# Fitting a minibinder to a charged patch on a transferase

How does a small protein hold on to a surface where acids and arginines surround a few hydrophobic side chains? Charged groups give up water reluctantly, so a binder must offer them suitable partners while also covering the nonpolar ground between them. This is the problem posed by our target, a transferase from Actinomycetes.

The target sequence: MALAAGLPSAPHRILVLRALGLGDLLTGIPALRALRRRFPRARLTLAAPERFHEMIALTHAVDELLPTPGLGPIDQAGASPCLAVNMHGRGPESIAYLAELHPKYLLSHSNSQFPAVDGPPWRSELHEVDRWCALLGSVGIDCEEDDLGIERPGGYPDRSGVVVIHPGAAYAARRWPADRFAEVARRLSEDGHEVVITGSGTERTLACQVATEAGLPESAVCAGTMGLGGLTALINDCKLLICGDTGVGHLATATGTPSVLLFGPTPPANWGPREASRHTALWVGDRGDPHGATPDAGLLLITVRRVLEAARARLEEMP

The starting binder: MKPRQRVISVDRSELDKDDRQALNRAALELLEAAGIDLNGDVEIVSVFLGESGQLFVIYLEPVN

In silico complex, binder last:
Amino acid sequence: MALAAGLPSAPHRILVLRALGLGDLLTGIPALRALRRRFPRARLTLAAPERFHEMIALTHAVDELLPTPGLGPIDQAGASPCLAVNMHGRGPESIAYLAELHPKYLLSHSNSQFPAVDGPPWRSELHEVDRWCALLGSVGIDCEEDDLGIERPGGYPDRSGVVVIHPGAAYAARRWPADRFAEVARRLSEDGHEVVITGSGTERTLACQVATEAGLPESAVCAGTMGLGGLTALINDCKLLICGDTGVGHLATATGTPSVLLFGPTPPANWGPREASRHTALWVGDRGDPHGATPDAGLLLITVRRVLEAARARLEEMP
Amino acid sequence: MKPRQRVISVDRSELDKDDRQALNRAALELLEAAGIDLNGDVEIVSVFLGESGQLFVIYLEPVN
């Protein structure tokens, strides 16, 4: 595919902005790798939160992490990038911050406040992977949309044989009730599976609640005991992940680990797994505010029985 | 054991058949009013507004 007119044919410095969450990083991997393949000699810098440094290294696409905790002025050292790629959003702020670096070319979705940015229109219906791949495709950079995979991070103990339940989510709208996660955990434990409960340090109280209500030992609570590398190794090694629509679900996609994922208010068409051979997406067909303060009504219609049926089906498929 | 299919309904002709969030909230209300325990051995199969204005909830529950 021929490159668009005006796009540098051999940029020596590329800056990508995606200063968001874990799921945003993981769904951006095919686009990052496409940039790496198309411009193998370029120095590719990713402006993203520093806590993702290990995951960014596992992409094998990024030369430098520029610590960027969120949207704001970009503190770059050295010369302006040749190519700046906005993988953060539709602007206007993300476009403005990148434009202040005076790149030779700014690749971003079109925005009427920036007439010099002539990228494709934003299409809200796209899956996140497809969105950023289509942005690159608009200028002749081919992506492989299935190129989401990461290797198991080294240096972590083997945890094969566990079922992981991750009850947390950033917003209440996406949190399936703790008592339902506990009932799923209890039933799977009664089936003979070793169940562990994961979460961030701030989610440790929730993880403990789920474990206690499920009758699991305190040792089953892994919340707040590992960083992203350890969590990724755990997800890679486990036989099943059960969680809501959260960044941890994208780890299962990236490692090829079987999963049962609970959707609502966001549909799986935007964020869900891209294939059904290992991943079951449960969703009752609603769409609502993913940042809402109370659990989504559609999410609440997903029952313990439905989740258990999906989980047991995945566990019976295991060799 | 095969689960038993159940159907419950309530007149909700004020609702928009295309507003999935409103239908789902109404379904939760109907299930609660009917005493259906979503933590138990039930599965919600479908929620829809019929042309008559009835909100239908179809669910599966275990046989004894």
């Amino acid at each position: 595919m021929a490159l668009a007119a005006g796009l540098p044919s051999a940029p020596h410095r590329i800056l990508v902005l995606r200063a968001l969450g874990l799921g945003d990083l993981l769904t951006g991997i095919p686009a990052l790798r496409a940039l790496r393949r198309r411009f193998p000699r370029a120095r590719l810098t990713l402006a993203a939160p520093e806590r993702f440094h290990e995951m960014i290294a596992l992409t094998h696409a990024v030369d430098e992490l520029l610590p960027t905790p969120g949207l704001g002025p970009i503190d770059q050292a050295g010369a302006s990038p040749c190519l700046a790629v906005n993988m953060h959003g539709r602007g206007p702020e993300s476009i403005a911050y990148l434009a202040e670096l005076h790149p030779k070319y700014l690749l971003s979705h079109s925005n009427s406040q920036f007439p010099a940015v002539d990228g494709p229109p934003w299409r809200s219906e796209l899956h996140e992977v497809d969105r950023w791949c289509a942005l690159l495709g608009s200028v002749g950079i081919d992506c492989e949309e299935d190129d989401l995979g990461i290797e198991r991070p080294g240096g972590y103990p083997d945890r094969s044989g566990v079922v992981v339940i991750h009850p947390g989510a950033a917003y209440a709208a996406r949190r399936w009730p703790a008592d339902r996660f506990a009932e799923v955990a209890r039933r799977l434990s009664e089936d003979g599976h070793e169940v562990v409960i994961t979460g961030s340090g701030t989610e440790r109280t929730l993880a403990c609640q789920v474990a206690t209500e499920a009758g699991l030992p305190e040792s089953a609570v892994c919340a707040g005991t590992m960083g992203l590398g350890g969590l990724t190794a755990l997800i890679n090694d486990c036989k099943l992940l059960i969680c809501g629509d959260t960044g941890v679900g994208h780890l299962a996609t990236a490692t090829g680990t079987p999963s049962v994922l609970l959707f609502g208010p966001t549909p799986p068409a935007n964020w869900g797994p891209r294939e059904a051979s290992r991943h079951t997406a449960l969703w009752v067909g609603d769409r609502g505010d993913p940042h809402g303060a109370t659990p989504d009504a559609g999410l609440l219609l997903i029952t313990v029985r439905r989740v258990l049926e999906a989980a047991r089906a995945r566990l019976e498929e295991m060799p | 054991m095969k689960p038993r299919q159940r159907v419950i309904s309530v007149d909700r002709s004020e609702l928009d058949k295309d507003d999935r969030q409103a239908l789902n909230r109404a379904a939760l209300e109907l299930l609660e009013a009917a005493g259906i325990d979503l933590n138990g051995d039930v599965e919600i199969v479908s929620v829809f507004l019929g042309e008559s204005g009835q909100l239908f909830v179809i669910y599966l529950e275990p046989v004894n």

Every structure and binding outcome here is a computer prediction, and none is a laboratory measurement. Positions up to 64 are the binder's, and all higher numbers are the target's.

## The loop beside target T303

We begin with D to Q at position 41 and V to N at position 42. D41 forms a salt bridge with target R187 and a backbone hydrogen bond to R305, while V42 makes a backbone hydrogen bond to T303. Does this pair hurt binding? Yes, predicted binding suffers, and the binder has no reliable placement. Glutamine cannot form a salt bridge, which may matter, but either substitution could be responsible.

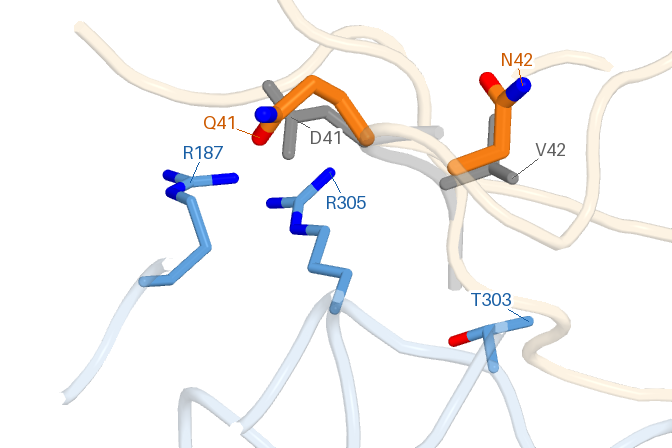
D to Q at 41 and V to N at 42 near R187, T303 and R305, with old side chains gray, new ones orange and target residues blue. These views use one predicted model apiece and draw its polar contacts as dashes; the discussion ignores those that don't recur across predictions.

Next come R to Q at position 20, A to S at position 33 and V to I at position 42. R20, in the helix, rests against target G285 and D286; A33 has no lasting contact; V42 bonds to T303. Would these mature affinity? No, predicted affinity erodes. With no dependable model of the complex, we cannot single out a cause.

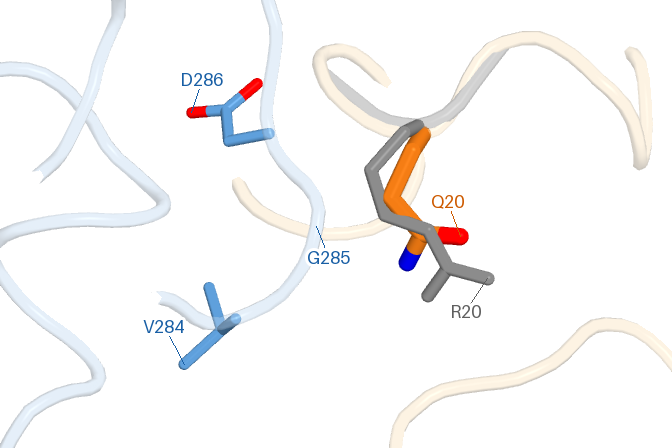
R to Q at 20 beside target V284, G285 and D286.

Now take V to E at position 42 alone, again where the backbone bonds to T303. Does binding rise? No, it is predicted to fall, and the binder's position becomes uncertain. Glutamate has the same backbone groups as valine, so perhaps its charge, placed between the binder's own D41 and E43, unsettles the loop. The starting design remains the best design so far.

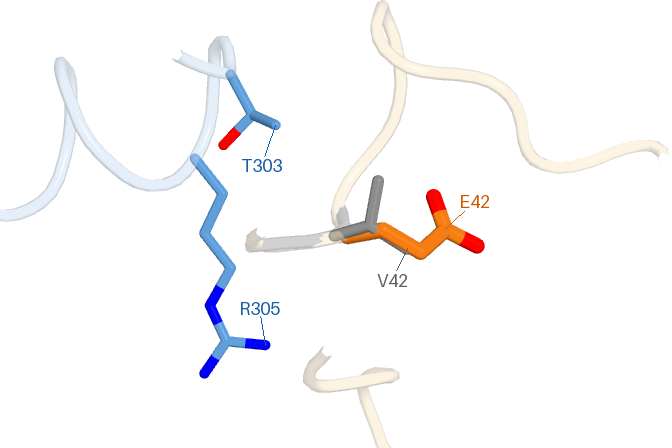
V to E at 42 with target T303 and R305.

## The ends of the chain

P3, in the first strand, lies against target R305. Does binding survive P to M at position 3 intact? Yes, and the predicted improvement is large. M3 touches the same arginine, so the contacts alone do not explain the gain. A flexible methionine may fit better along arginine's hydrocarbon stem, or the strand may benefit from the backbone NH that proline lacks. We carry M3 forward.

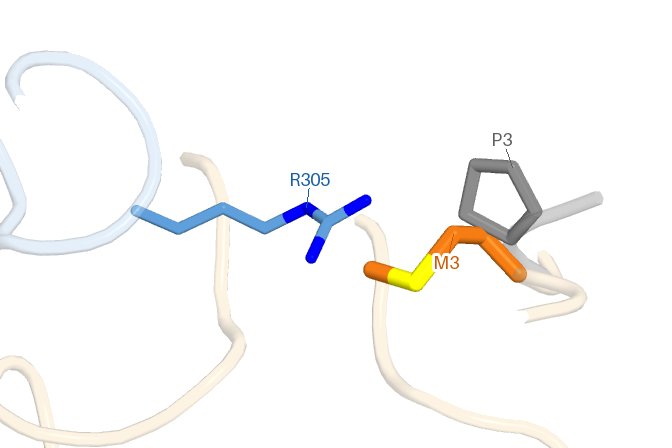
P to M at 3 beside target R305.

At the other end, N64 makes no consistent contact. Is it true that N to Q at position 64 would impair recognition? It is not: predicted recognition stays steady. Q64 also stays clear of the target, as we might expect for a similar amide on a free tail. We keep N64.

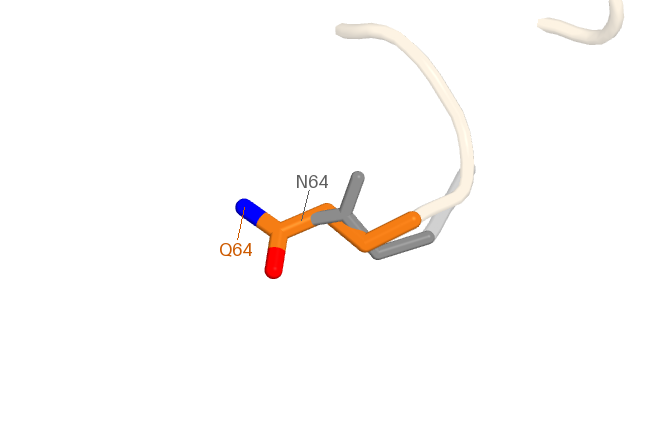
N to Q at 64, with no target residue near enough to draw.

## The helix and the loop that follows it

This round combines Q to E at position 21, D to I at position 41 and N to D at position 64. Q21 lies against target R287 and G288 and hydrogen-bonds to D296, D41 pairs with R187, and N64 is free. What happens to the interaction? It loosens greatly in the prediction, leaving no trustworthy pose. Glutamate would face an acid without glutamine's hydrogen bond donor, and isoleucine cannot pair with arginine. Both are plausible causes.

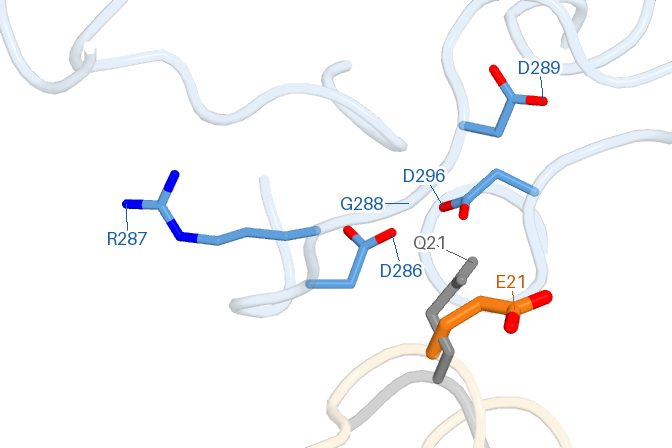
Q to E at 21 near target D286, R287, G288, D289 and D296.

Consider R to Q at position 20 with F to V at position 56. R20 touches target D286, while F56, in the third strand, has no regular target contact. Do these hurt binding? No, they are predicted to help. Q20 still touches D286, and the binder's N24 gains a hydrogen bond to it. The helix may settle slightly differently, though we cannot say through which substitution. Both join the best design so far. Since Q20 also appeared in the second round, we see why a combination's result cannot be assigned to each member.

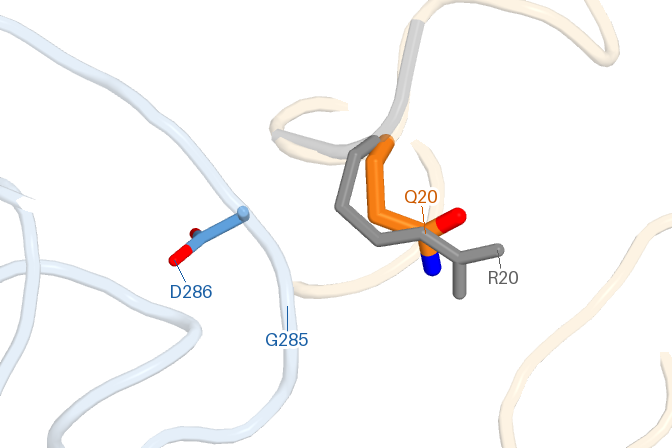
R to Q at 20 with target G285 and D286.

Now we make A to E at position 34, N to K at position 39 and G to S at position 50. Only N39 engages the target, hydrogen-bonding to D179 and R180. Is this an affinity-maturing set? Yes, predicted affinity improves. K39 lies against D179 and V304 and forms a salt bridge with D179, while the binder's E43 stops packing against R306. E34 and S50 make no persistent contact. Lysine suits an acid beside a nonpolar residue, but its share of the gain is untested. All three go forward.

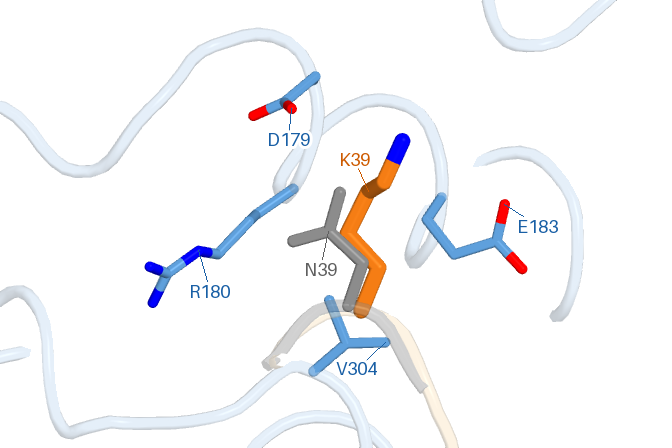
N to K at 39 among target D179, R180, E183 and V304.

Take L to M at position 28, L to S at position 38 and K to W at position 39. L28 sits on target A297, L300 and L301. L38 packs against R180 and T303 and shares a backbone hydrogen bond with V304, and K39 pairs with D179. Does binding rise? No, it is predicted to fall steeply, with no credible pose. Serine offers little nonpolar surface, tryptophan replaces charge with bulk, and methionine changes the helix's fit; any could contribute.

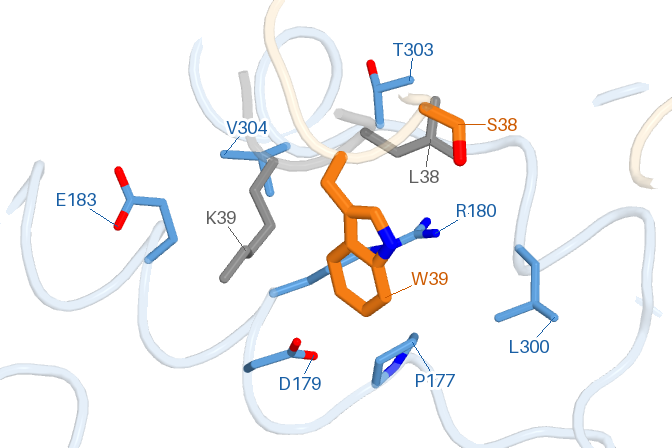
K to W at 39 and L to S at 38 near target D179, R180, L300, T303 and V304.

Back in the best design so far, K39 touches V304 and pairs with D179. Does binding survive K to R at position 39? Yes, predicted binding is essentially intact. R39 touches both residues but shows no salt bridge, suggesting that a long, positive side chain serves here even without that exact pairing. K39 stays.

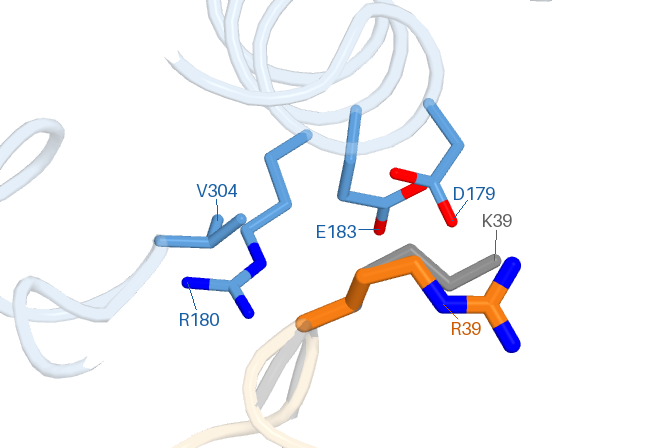
K to R at 39 with target D179, R180, E183 and V304.

Along the helix, we try Q to D at position 20, N to D at position 24 and L to M at position 31. Q20 touches target D286, N24 rests on A297, G298 and L301, and L31 only grazes L301. Would these impair recognition? Yes, severely, according to the prediction, and no convincing complex emerges. Repulsion from D286 and the cost of burying charge at position 24 are likely explanations, though neither is tested alone.

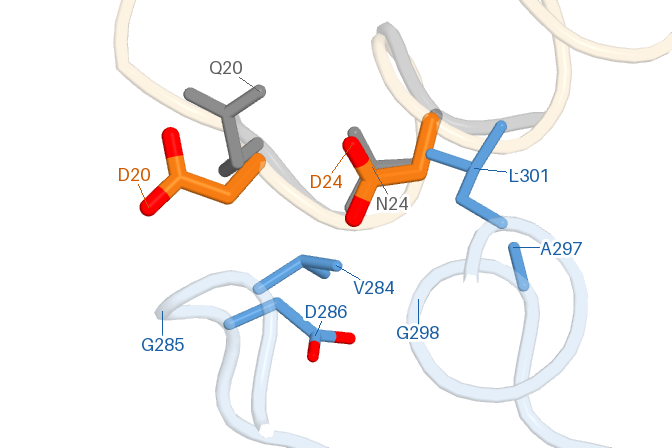
N to D at 24 and Q to D at 20, overlaid on the earlier design's pose near target D286, A297, G298 and L301.

## The second strand and the neighbouring contacts

E43, in the second strand, sits close to the like charge of target E309. What does E to Q at position 43 do to the interaction? The model says it loosens it. Q43 removes the like-charge pairing and packs against R306, so the contacts do not account for the loss. Perhaps attraction to the nearby R305 and R306 makes the negative charge worthwhile overall.

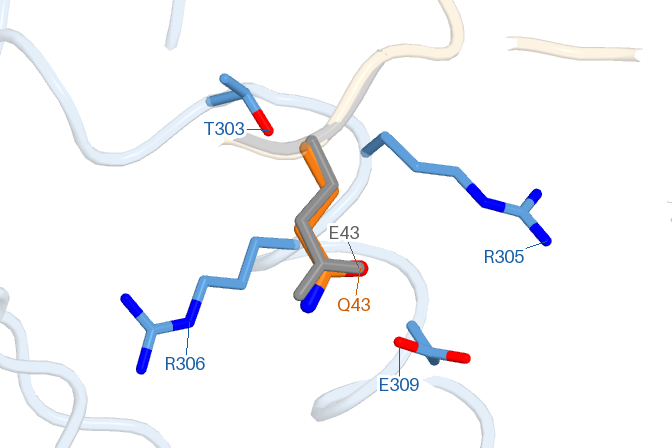
E to Q at 43 near target T303, R305, R306 and E309.

Next are Q to E at position 21, N to Q at position 24 and V to D at position 42. Q21 now hydrogen-bonds to target D286, D296 and the backbone of R287. N24 rests on A297, G298 and L301, and V42 bonds to T303. Do these hurt binding? Yes, predicted binding is far weaker, and the pose is unresolved. Acids at 21 and 42 echo earlier losses, and the longer amide at 24 may crowd the surface, but the effects cannot be separated.

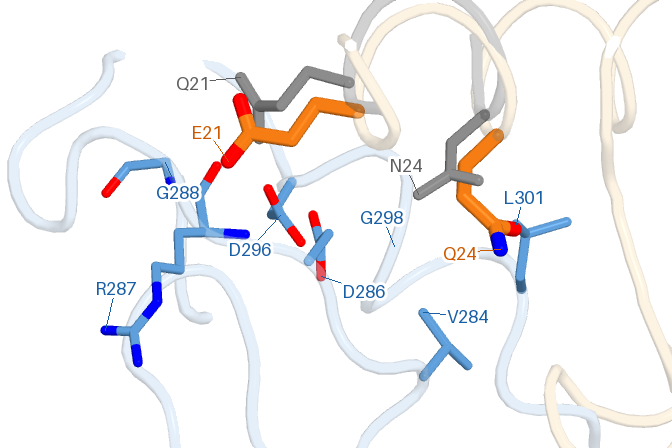
Q to E at 21 and N to Q at 24, overlaid on the earlier design's pose near target D286, R287, D296 and L301.

L38 packs against target R180 and T303, its backbone bonded to V304. Would H in its place, L to H at position 38, mature affinity? No, predicted affinity erodes sharply. H38 merely brushes R180, L300 and T303. The loop's contacts rearrange: K39 leaves D179, touches R180 and takes over the backbone bond to V304, while G40 bonds to the backbone of R305. This lone substitution suggests that leucine's nonpolar fit holds the loop in register.

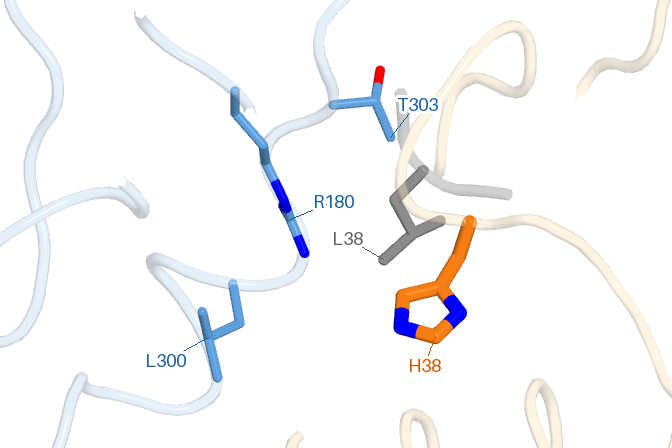
L to H at 38 with target R180, L300 and T303.

Now try D to P at position 41 and V to F at position 42, which replace the partners of target R187 and T303. Does binding rise? No, the prediction has it falling. F42 preserves the backbone bond to T303, but P41 loses the salt bridge and scarcely reaches R305. The missing charge, proline's rigidity or phenylalanine's bulk could each be at work.

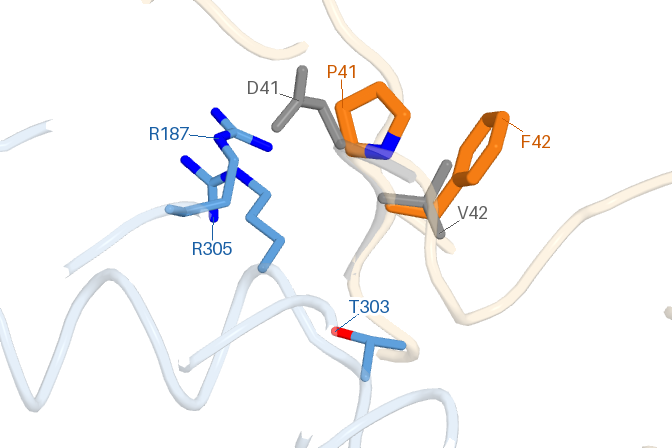
V to F at 42 and D to P at 41 near target R187, T303 and R305.

Consider E to N at position 43 with V to Y at position 47. E43 lies near target E309, and V47 makes only glancing contact with L301. Does binding come through intact? No, it is predicted to weaken. Yet N43 hydrogen-bonds to T303, E309 and the backbone of R306, and touches R305. Y47 and the binder's A27 pack against L301, K39 reaches R180, and D41 pairs with R305. These added contacts leave the loss unexplained, although both neutral replacements at 43 now accompany weaker predictions.

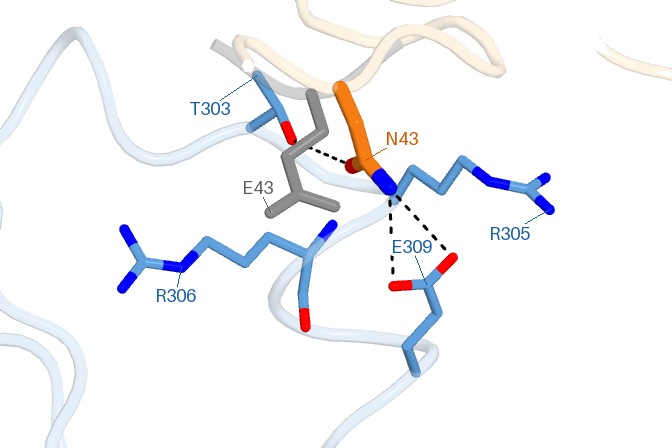
E to N at 43 among target T303, R305, R306 and E309.

In the helix we make Q to H at position 21, R to K at position 25 and L to I at position 28. Q21 bonds to target D286, D296 and the R287 backbone, R25 touches A297, and L28 covers A297, L300 and L301. Would this set impair recognition? Yes, predicted recognition declines. K25 and I28 keep their predecessors' partners, and V42 gains packing against T303, but H21 loses the bond to D296 and the packing against R287. That may be the cost, although isoleucine could also fit less well.

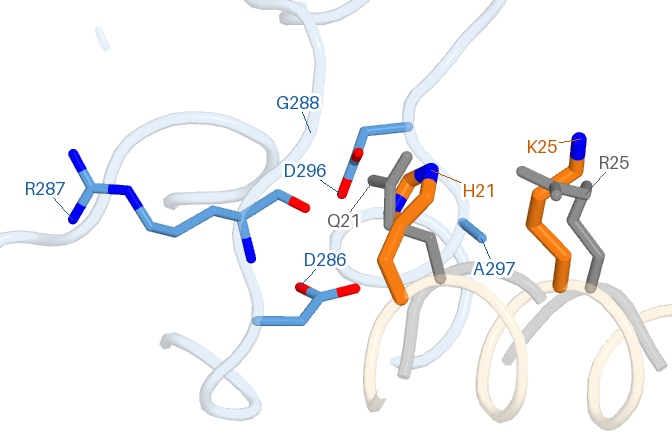
Q to H at 21 and R to K at 25 near target D286, R287, G288, D296 and A297.

## The whole interface

The best design overall comes from the eighth round and carries M3, Q20, E34, K39, S50 and V56. It is predicted to bind far better than the start, with a confidently modelled interface.

Its sequence: MKMRQRVISVDRSELDKDDQQALNRAALELLEAEGIDLKGDVEIVSVFLSESGQLVVIYLEPVN

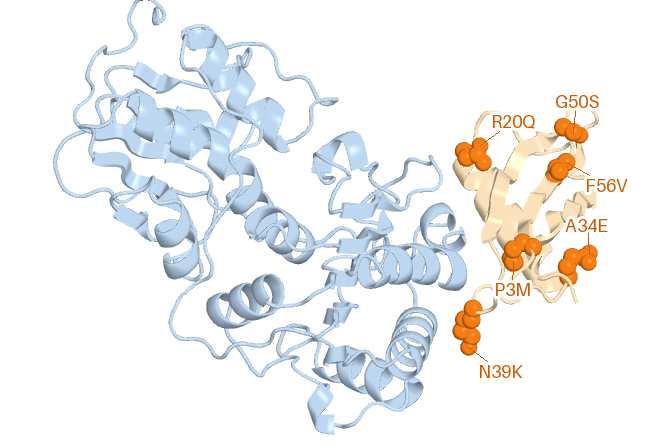
The final complex, with the target pale blue, the binder pale orange and side chains that differ from the start as orange spheres.

What, then, does this target want? The clearest predictions, from single substitutions, favor methionine over proline at 3 beside target R305, leucine at 38 against R180 and T303, and glutamate at 43 despite nearby E309. Lysine and arginine serve about equally at 39 beside D179, and valine is preferred to glutamate at 42, where the backbone meets T303.

With less certainty, since the evidence comes from combinations, the predictions favor Q21 as a hydrogen bond donor to D286 and D296, neutral amides at 20 and 24, leucine at 28 over A297, L300 and L301, and aspartate at 41 facing R187. The untested I44 adds nonpolar contact with L301 and T303. They argue against new acids at 20, 21, 24 or 42, polar side chains at 38, and giving up the negative charge at 41 or 43.